Researcher: The target is a pyruvate:ferredoxin oxidoreductase core domain-containing protein from Bacteroidota.

Target sequence: MRYEEIGCEDADYLLVAFGSSARICQKAMEVARGEGLKLGLLRPITLWPFPTKAISDRADKVKGILSVELNAGQMVEDVRLAVNGRVKVEHFGRLGGIVFTPDEIIAAVKEKLM

Starting minibinder: SWILWDLRRNLYRIRRILTILPGRLNDKIVTRVLTRSLIRIRRYRRYIRRYISRRTIRRIIRLLRIYTRRYRRRRRIRRILRRILRILISV

This is the structural model for those sequences.
Amino acid sequence: MRYEEIGCEDADYLLVAFGSSARICQKAMEVARGEGLKLGLLRPITLWPFPTKAISDRADKVKGILSVELNAGQMVEDVRLAVNGRVKVEHFGRLGGIVFTPDEIIAAVKEKLM
Amino acid sequence: SWILWDLRRNLYRIRRILTILPGRLNDKIVTRVLTRSLIRIRRYRRYIRRYISRRTIRRIIRLLRIYTRRYRRRRRIRRILRRILRILISV
């Protein structure tokens, strides 16, 4: 299995995150659902190969996708190719080893996707 | 090495685009992704031979030559692919 899906079946918005970013996104999902914002998480296990089909299948089921990365936007380009413009795709990222908080991820969803 | 990772991912994206029939992908998305890949490949040109085998480079050149004809009605995409090809031939 090359990816994991968490809370995606009823999600309005999808988070895509690899590695340590996925743990923060999972916490963000829990916090967001407490306020009525249904976030799901798709976690690639490998970036080569990338879970293109899994992300593409979700594109018709969500209102937006946020790629959450510890960089200036690398994985988001693979997400854009997978969804091929069928749904809004945005990037949220940090550099320098500073992890984001769940609240920052939720704010990014509201600002960029809603 | 982050340079190796960045080079391999950009070459992977190019190969993915080249294996999909023109018109299946949104032209604006393809243009965006290929433009960003061109910038990265050009920036890291001096490292390509260090991190990417000659066999791999030759395979991608072959794909670029074959598939540039498939984008003949898409002048912007075709121009970007030719620029990528020119860089890879020069390494």

Modeller: All structures and effects here are computer predictions, with no laboratory measurement behind them.

Researcher: What do R13F and I17L do? Binder R13 forms a salt bridge with target D78, hydrogen-bonds to the Q74 backbone and lies against E77 and L81. Binder I17 also touches target L81.

Modeller: The predicted effect is strongly negative, and no reliable complex emerges. Phenylalanine cannot supply arginine's charge or hydrogen bond, which is a likely cause, though I17L may contribute.

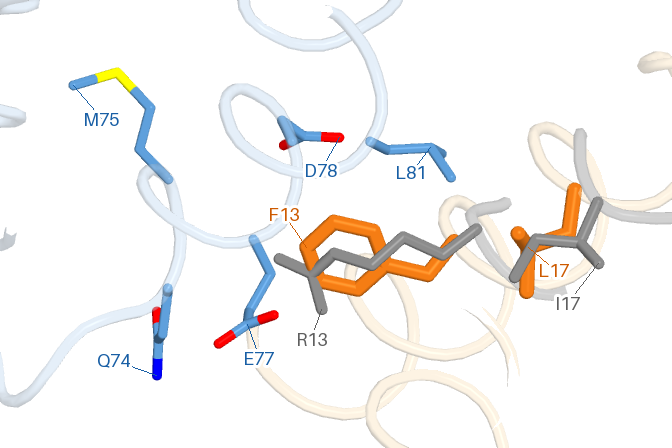
R13F and I17L near target Q74, E77, D78 and L81, with old side chains gray, new ones orange and target residues blue. These views use one predicted model apiece and draw its polar contacts as dashes; only those that persist from model to model count as bonds in the text.

Researcher: What about D6S with D27P? Binder D6 only grazes target Q74, and D27 has no lasting target contact.

Modeller: The pair is predicted to be advantageous and becomes the parent sequence. Binder S6 and N10 now hydrogen-bond to target Q74, and binder W2 meets target N71 and Q74. Some contacts go, including binder R32's salt bridge to target E77. A small, neutral hydroxyl may suit this spot better than a carboxylate. P27 stays off the target but could stiffen the start of the second helix, so neither replacement gets sole credit.

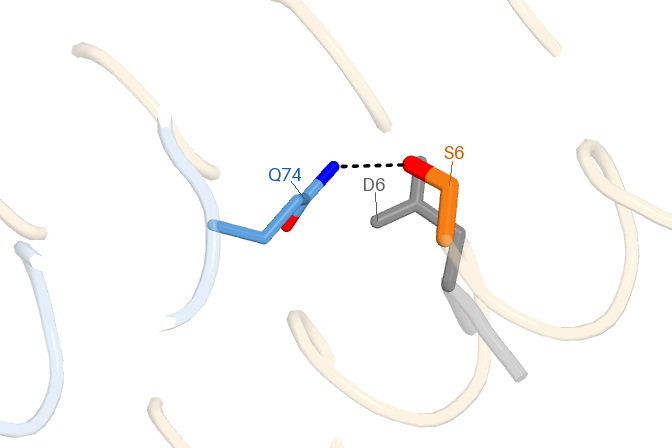
D6S beside target Q74.

Researcher: How do R8L and R16F fare? Binder R8 makes no consistent target contact, and R16 just brushes target T52.

Modeller: They are predicted to be very damaging. Binder L8 rests on target W48, F16 meets target T52 and L81, and R32 regains its salt bridge. However, binder W2 loses its contacts and S6 its bond to target Q74. The first helix may have shifted, but the contacts hardly explain so large a drop.

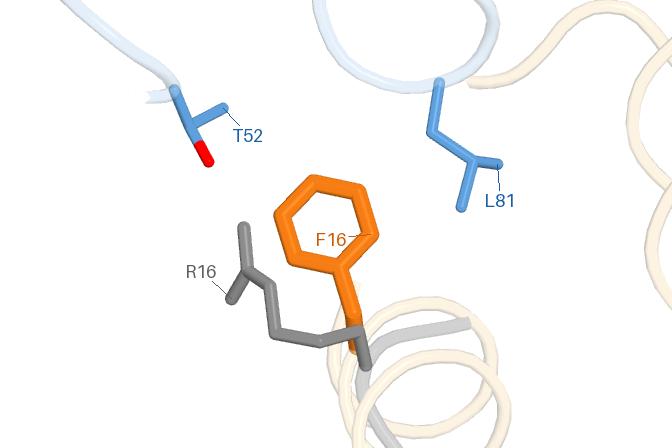
R16F with target T52 and L81.

Researcher: Take R9V and L25M. Binder R9 lies against target L47, hydrogen-bonds to its backbone and pairs with D78. Binder L25, in a loop, scarcely reaches target N84.

Modeller: This variant is predicted to be tolerated, with little change, so the parent sequence stays. V9 only skims target Q74 and D78, while M25 settles on target L81 and N84. Binder R16 picks up a salt bridge to target D78, which may compensate for the one R9 provided.

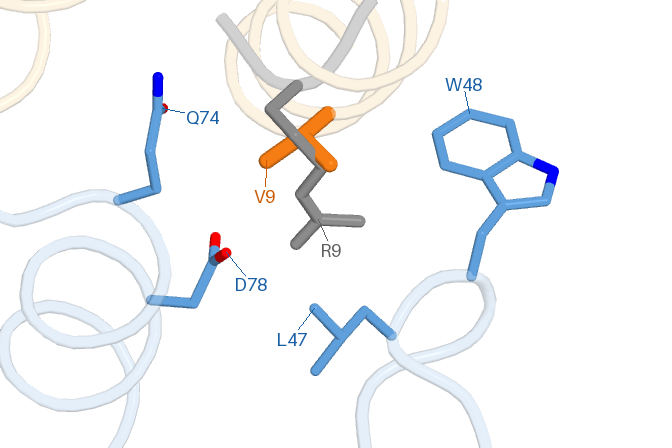
R9V among target L47, W48, Q74 and D78.

Researcher: And L25F with R32K? Binder L25 has that faint contact with target N84, and R32 leans on target R80 despite their like charges.

Modeller: The predicted effect is heavily negative. F25 reaches target L81, but binder N26 and I29 no longer pack against target N84. K32 remains near the charge of target R80 without packing on it. The ring may displace the loop, or lysine may keep the repulsion while losing the useful contact.

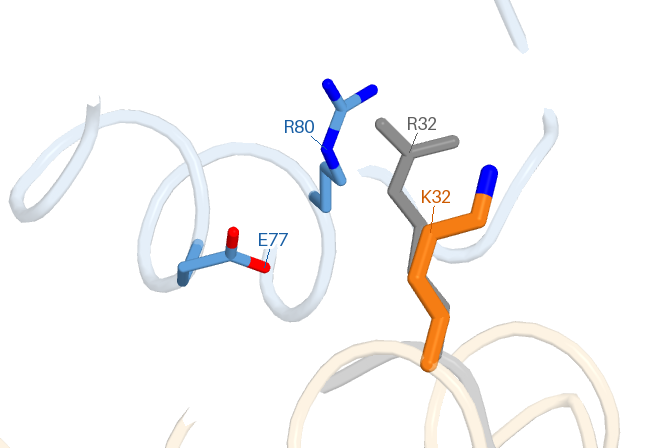
R32K near target E77 and R80.

Researcher: Suppose the replacements are R13L and V33L. Binder R13 holds target D78 and the Q74 backbone, and V33 sits against target E77 and L81.

Modeller: That is predicted to be severely damaging, with no dependable binding arrangement. Leucine is smaller than the phenylalanine tried at binder position 13, but equally unable to pair with an acid. The larger residue at 33 could also crowd the interface.

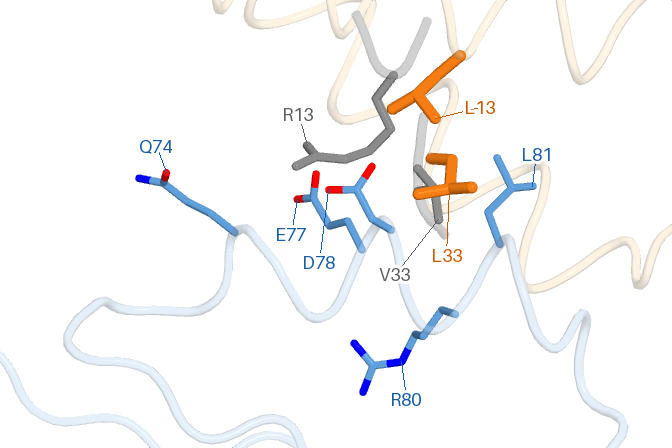
R13L and V33L with target Q74, E77, D78, R80 and L81.

Researcher: What happens with R16E and R36W? Binder R16 is marginally in touch with target T52, while R36 forms a salt bridge with target E77.

Modeller: A large negative effect is predicted. E16 puts a negative charge near target D78, and W36 touches target E77 without balancing its charge. Binder R40 also loses a hydrogen bond to target Q74. Both replacements plausibly make the binder a poorer match for this acidic patch.

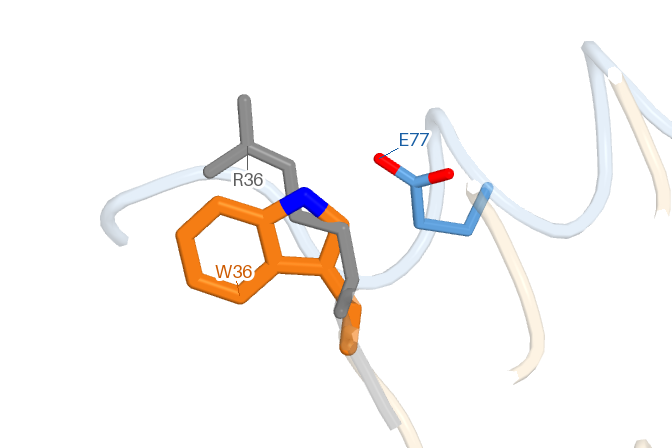
R36W beside target E77.

Researcher: Consider R9W and R13Y. Both binder arginines pair with target D78, and they hydrogen-bond to the backbone at target L47 and Q74 respectively.

Modeller: This variant is predicted to be highly damaging, and its placement on the target is uncertain. Two bulky, neutral rings remove both salt bridges to target D78, and tyrosine's hydroxyl is probably a poor substitute for a charged group.

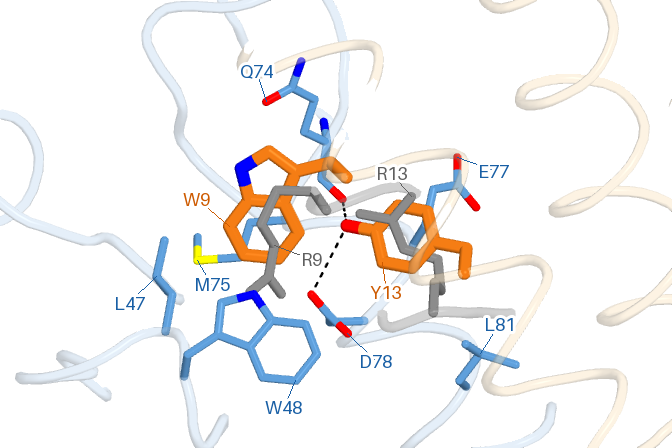
R13Y and R9W around target L47, W48, Q74 and D78.

Researcher: What if R13Y comes with I17Y and I29N? Besides binder R13's polar contacts, I17 touches target L81, and I29 lies across target R80, L81, N84 and G85.

Modeller: The predicted effect is sharply negative, without a credible complex. Along with losing arginine, the variant makes one nonpolar neighbor of target L81 bulkier and another polar. Any of the three could be responsible.

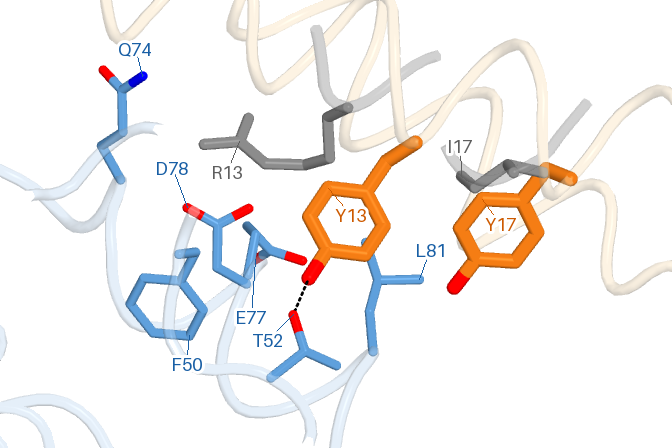
R13Y and I17Y near target T52, E77, D78 and L81.

Researcher: How about R9L, R13E and L25F? The two binder arginines share target D78, and L25 is at the fringe of target N84.

Modeller: Together they are predicted to be very damaging, leaving no trustworthy fit. Glutamate at binder position 13 would face target E77 and D78, so repulsion is a reasonable suspect, although the other replacements cloud the picture.

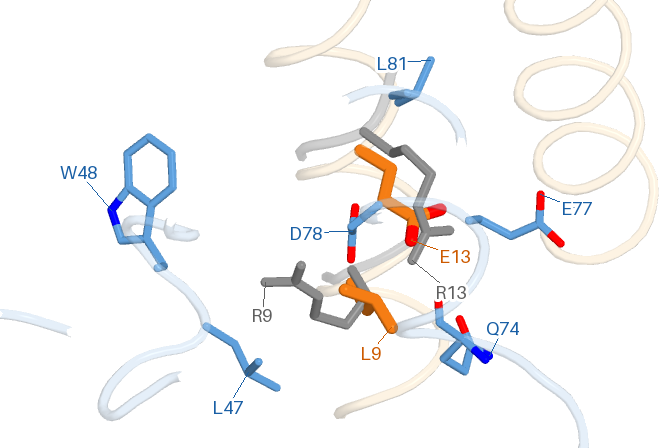
R13E and R9L, overlaid on the parent sequence's pose, near target L47, Q74, E77 and D78.

Researcher: What comes of W2F and R13K? Binder W2 rests on target N71 and Q74, while R13 bonds to the target's Q74 backbone, pairs with D78 and touches E77 and L81.

Modeller: The predicted effect is negative, though milder than in the other variants at position 13. F2 has no stable target contact. K13 keeps the backbone bond and adds another to target Q74, but its salt bridge goes to E77 instead of D78, and it leaves L81. Positive charge seems to preserve the arrangement, while arginine's broad, flat tip may fit better. W2F could also account for the decline.

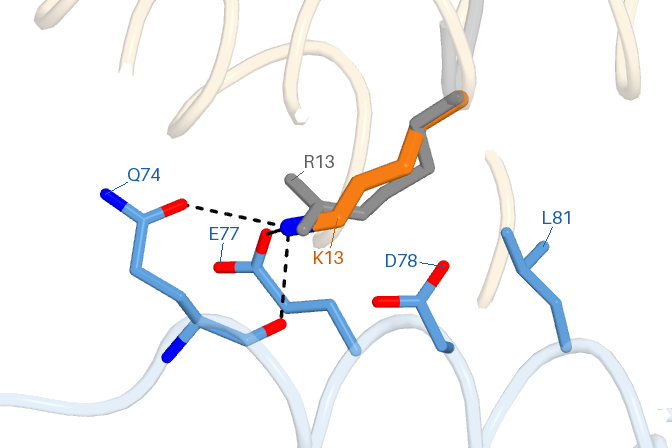
R13K with target Q74, E77, D78 and L81.

Researcher: Now take R8L, R9Q and R16F. Binder R8 is essentially free of the target, R9 engages target L47 and D78, and R16 grazes target T52.

Modeller: This combination is predicted to be advantageous, and it becomes the parent sequence. L8 lies on target W48, Q9 on target W48 and Q74, and F16 on target T52 and L81, although binder W2 loses its contacts. R8L and R16F did badly without R9Q, so glutamine makes the difference in this setting. Being shorter and neutral, it may let the helix settle with its new nonpolar contacts while S6 keeps its bond to target Q74. That does not show R9Q would help alone.

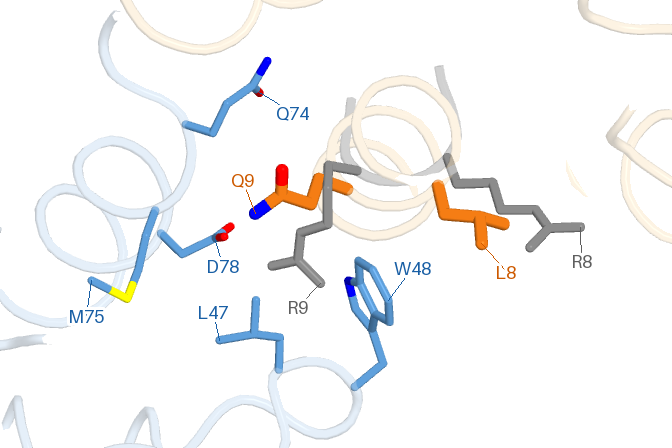
R9Q and R8L near target L47, W48, Q74 and D78.

Researcher: What do V33M and R40L do? Binder V33 touches target E77 and L81, and R40 hydrogen-bonds to target Q74 and the G73 backbone.

Modeller: They are predicted to be severely damaging, and no convincing complex forms. Leucine's side chain cannot make those hydrogen bonds, and methionine may be too long for valine's space. Both variants that enlarge position 33 fare badly, but each also removes an interface arginine.

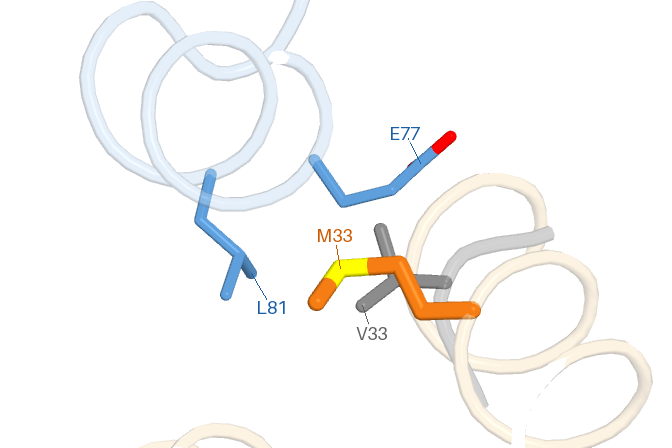
V33M beside target E77 and L81.

Researcher: And N26L with I29W? Binder N26 hydrogen-bonds through its backbone to target N84, and I29 fits against target R80, L81 and N84.

Modeller: The prediction is a strongly negative effect, with the binder's position unresolved. Tryptophan may be too large for that site. Leucine could retain a backbone bond, but might change the shape of the loop that presents it.

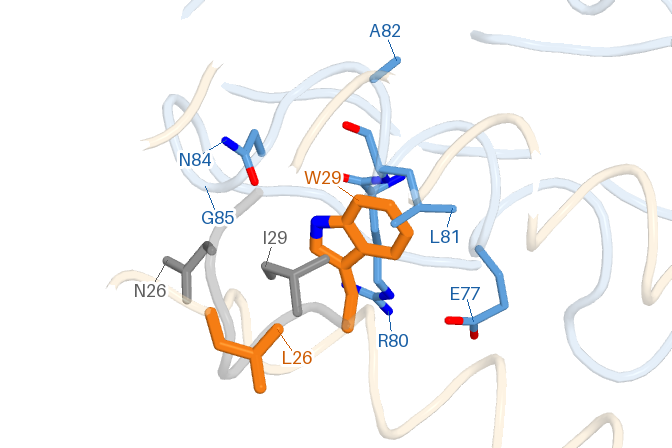
I29W and N26L, overlaid on the parent sequence's pose, near target R80, L81, N84 and G85.

Researcher: Consider S6H, Q9D and L25N. Binder S6 hydrogen-bonds to target Q74, Q9 lies against target W48 and Q74, and L25 lightly touches target L81 and N84.

Modeller: The set is predicted to be highly damaging and yields no reliable arrangement. Aspartate would bring negative charge near target D78, and histidine may crowd target Q74. The share due to L25N is unknown.

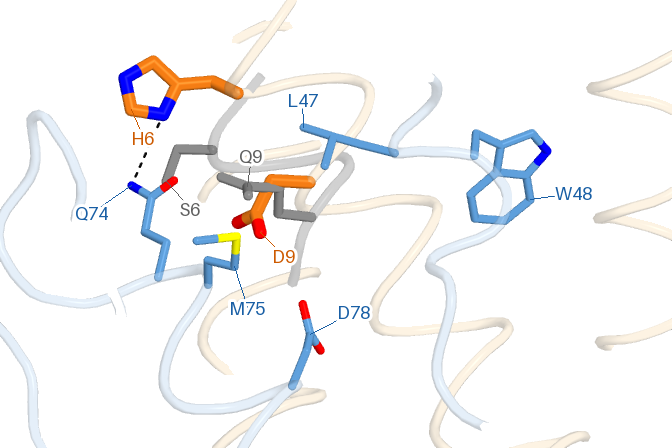
Q9D and S6H near target W48, Q74 and D78.

Researcher: What about W5M, G23K and R24G? Binder W5 packs against target F18, L47 and W48. G23 has no regular target contact, and R24 bonds through its backbone to target N84.

Modeller: Here the predicted effect is negative. M5 retains only a faint contact with target L47, while K23 stays off the target and G24 keeps the backbone bond. Losing tryptophan's broad nonpolar face is the most visible explanation, though the loop replacements may matter too.

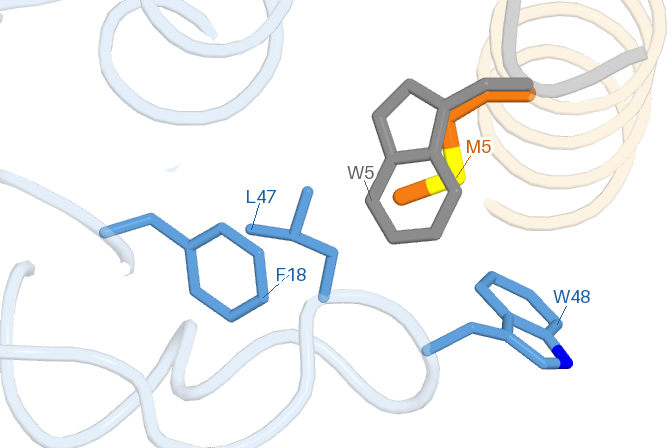
W5M with target F18, L47 and W48.

Researcher: How do L25Q, I29K and R40Q fare? Binder L25 skims target L81 and N84, I29 lies on both and on R80, and R40 bonds to target G73 and Q74.

Modeller: They are predicted to be very damaging, with no well-defined complex. Lysine would place a positive charge near target R80 and weaken the nonpolar contact with L81. Glutamine at binder position 40 may also fall short of arginine's partners.

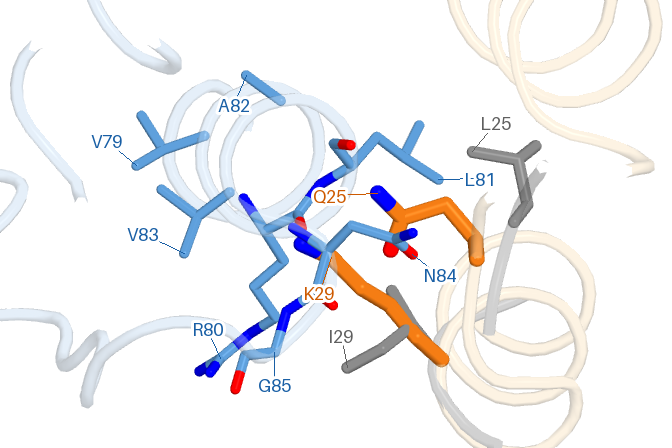
I29K and L25Q, overlaid on the parent sequence's pose, near target R80, L81 and N84.

Researcher: What if W5M is paired with V30A? Binder W5 spans target F18, L47 and W48, while V30 makes no sustained target contact.

Modeller: The predicted effect is strongly negative. M5 packs only against target W48, and binder Q9 and N10 lose their contacts with target Q74. Both W5M variants decline, suggesting that methionine covers this patch poorly. A30 stays off the target, but might weaken the binder's own packing.

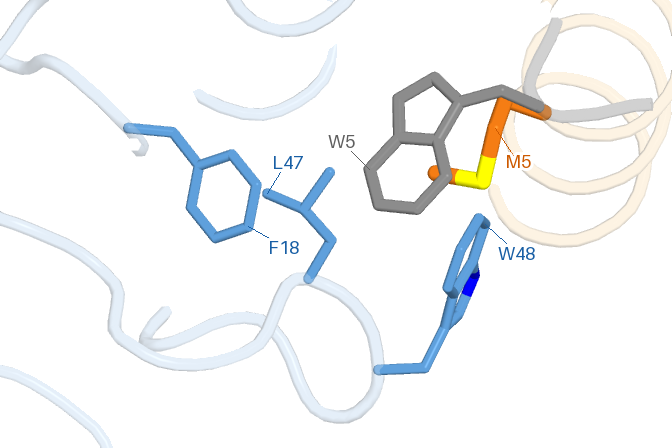
W5M beside target F18, L47 and W48.

Researcher: Which design comes out best overall?

Modeller: The one carrying D6S, R8L, R9Q, R16F and D27P. Its interface is modelled with confidence, and it is predicted to be a large improvement on the start.

Its sequence is: SWILWSLLQNLYRIRFILTILPGRLNPKIVTRVLTRSLIRIRRYRRYIRRYISRRTIRRIIRLLRIYTRRYRRRRRIRRILRRILRILISV

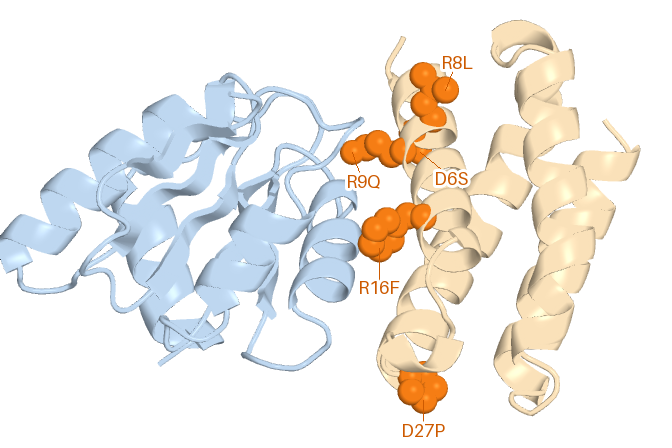
The whole final complex, with the target pale blue, the binder pale orange and side chains that differ from the start as orange spheres.

Researcher: So what does this target want from a binder?

Modeller: The predictions favor a positively charged center with nonpolar contacts on either side. Binder R13 pairs with target D78, and R36 with target E77. Binder S6, N10, R13 and R40 supply hydrogen bonds around target Q74.

On one side, target F18, L47 and W48 suit a large aromatic at binder position 5, with L8 and Y12 also covering W48. On the other, target L81 suits binder F16 and the compact, branched I17, I29 and V33, while the binder's loop backbone bonds to target N84. L8 and F16 are favored with glutamine at position 9, but not with arginine there.

The predictions argue against replacing R13, placing acids near target D78, shrinking W5, removing R36 or R40, or putting bulky or polar residues at binder position 29. Since every variant combines replacements, these preferences for single positions remain inferences.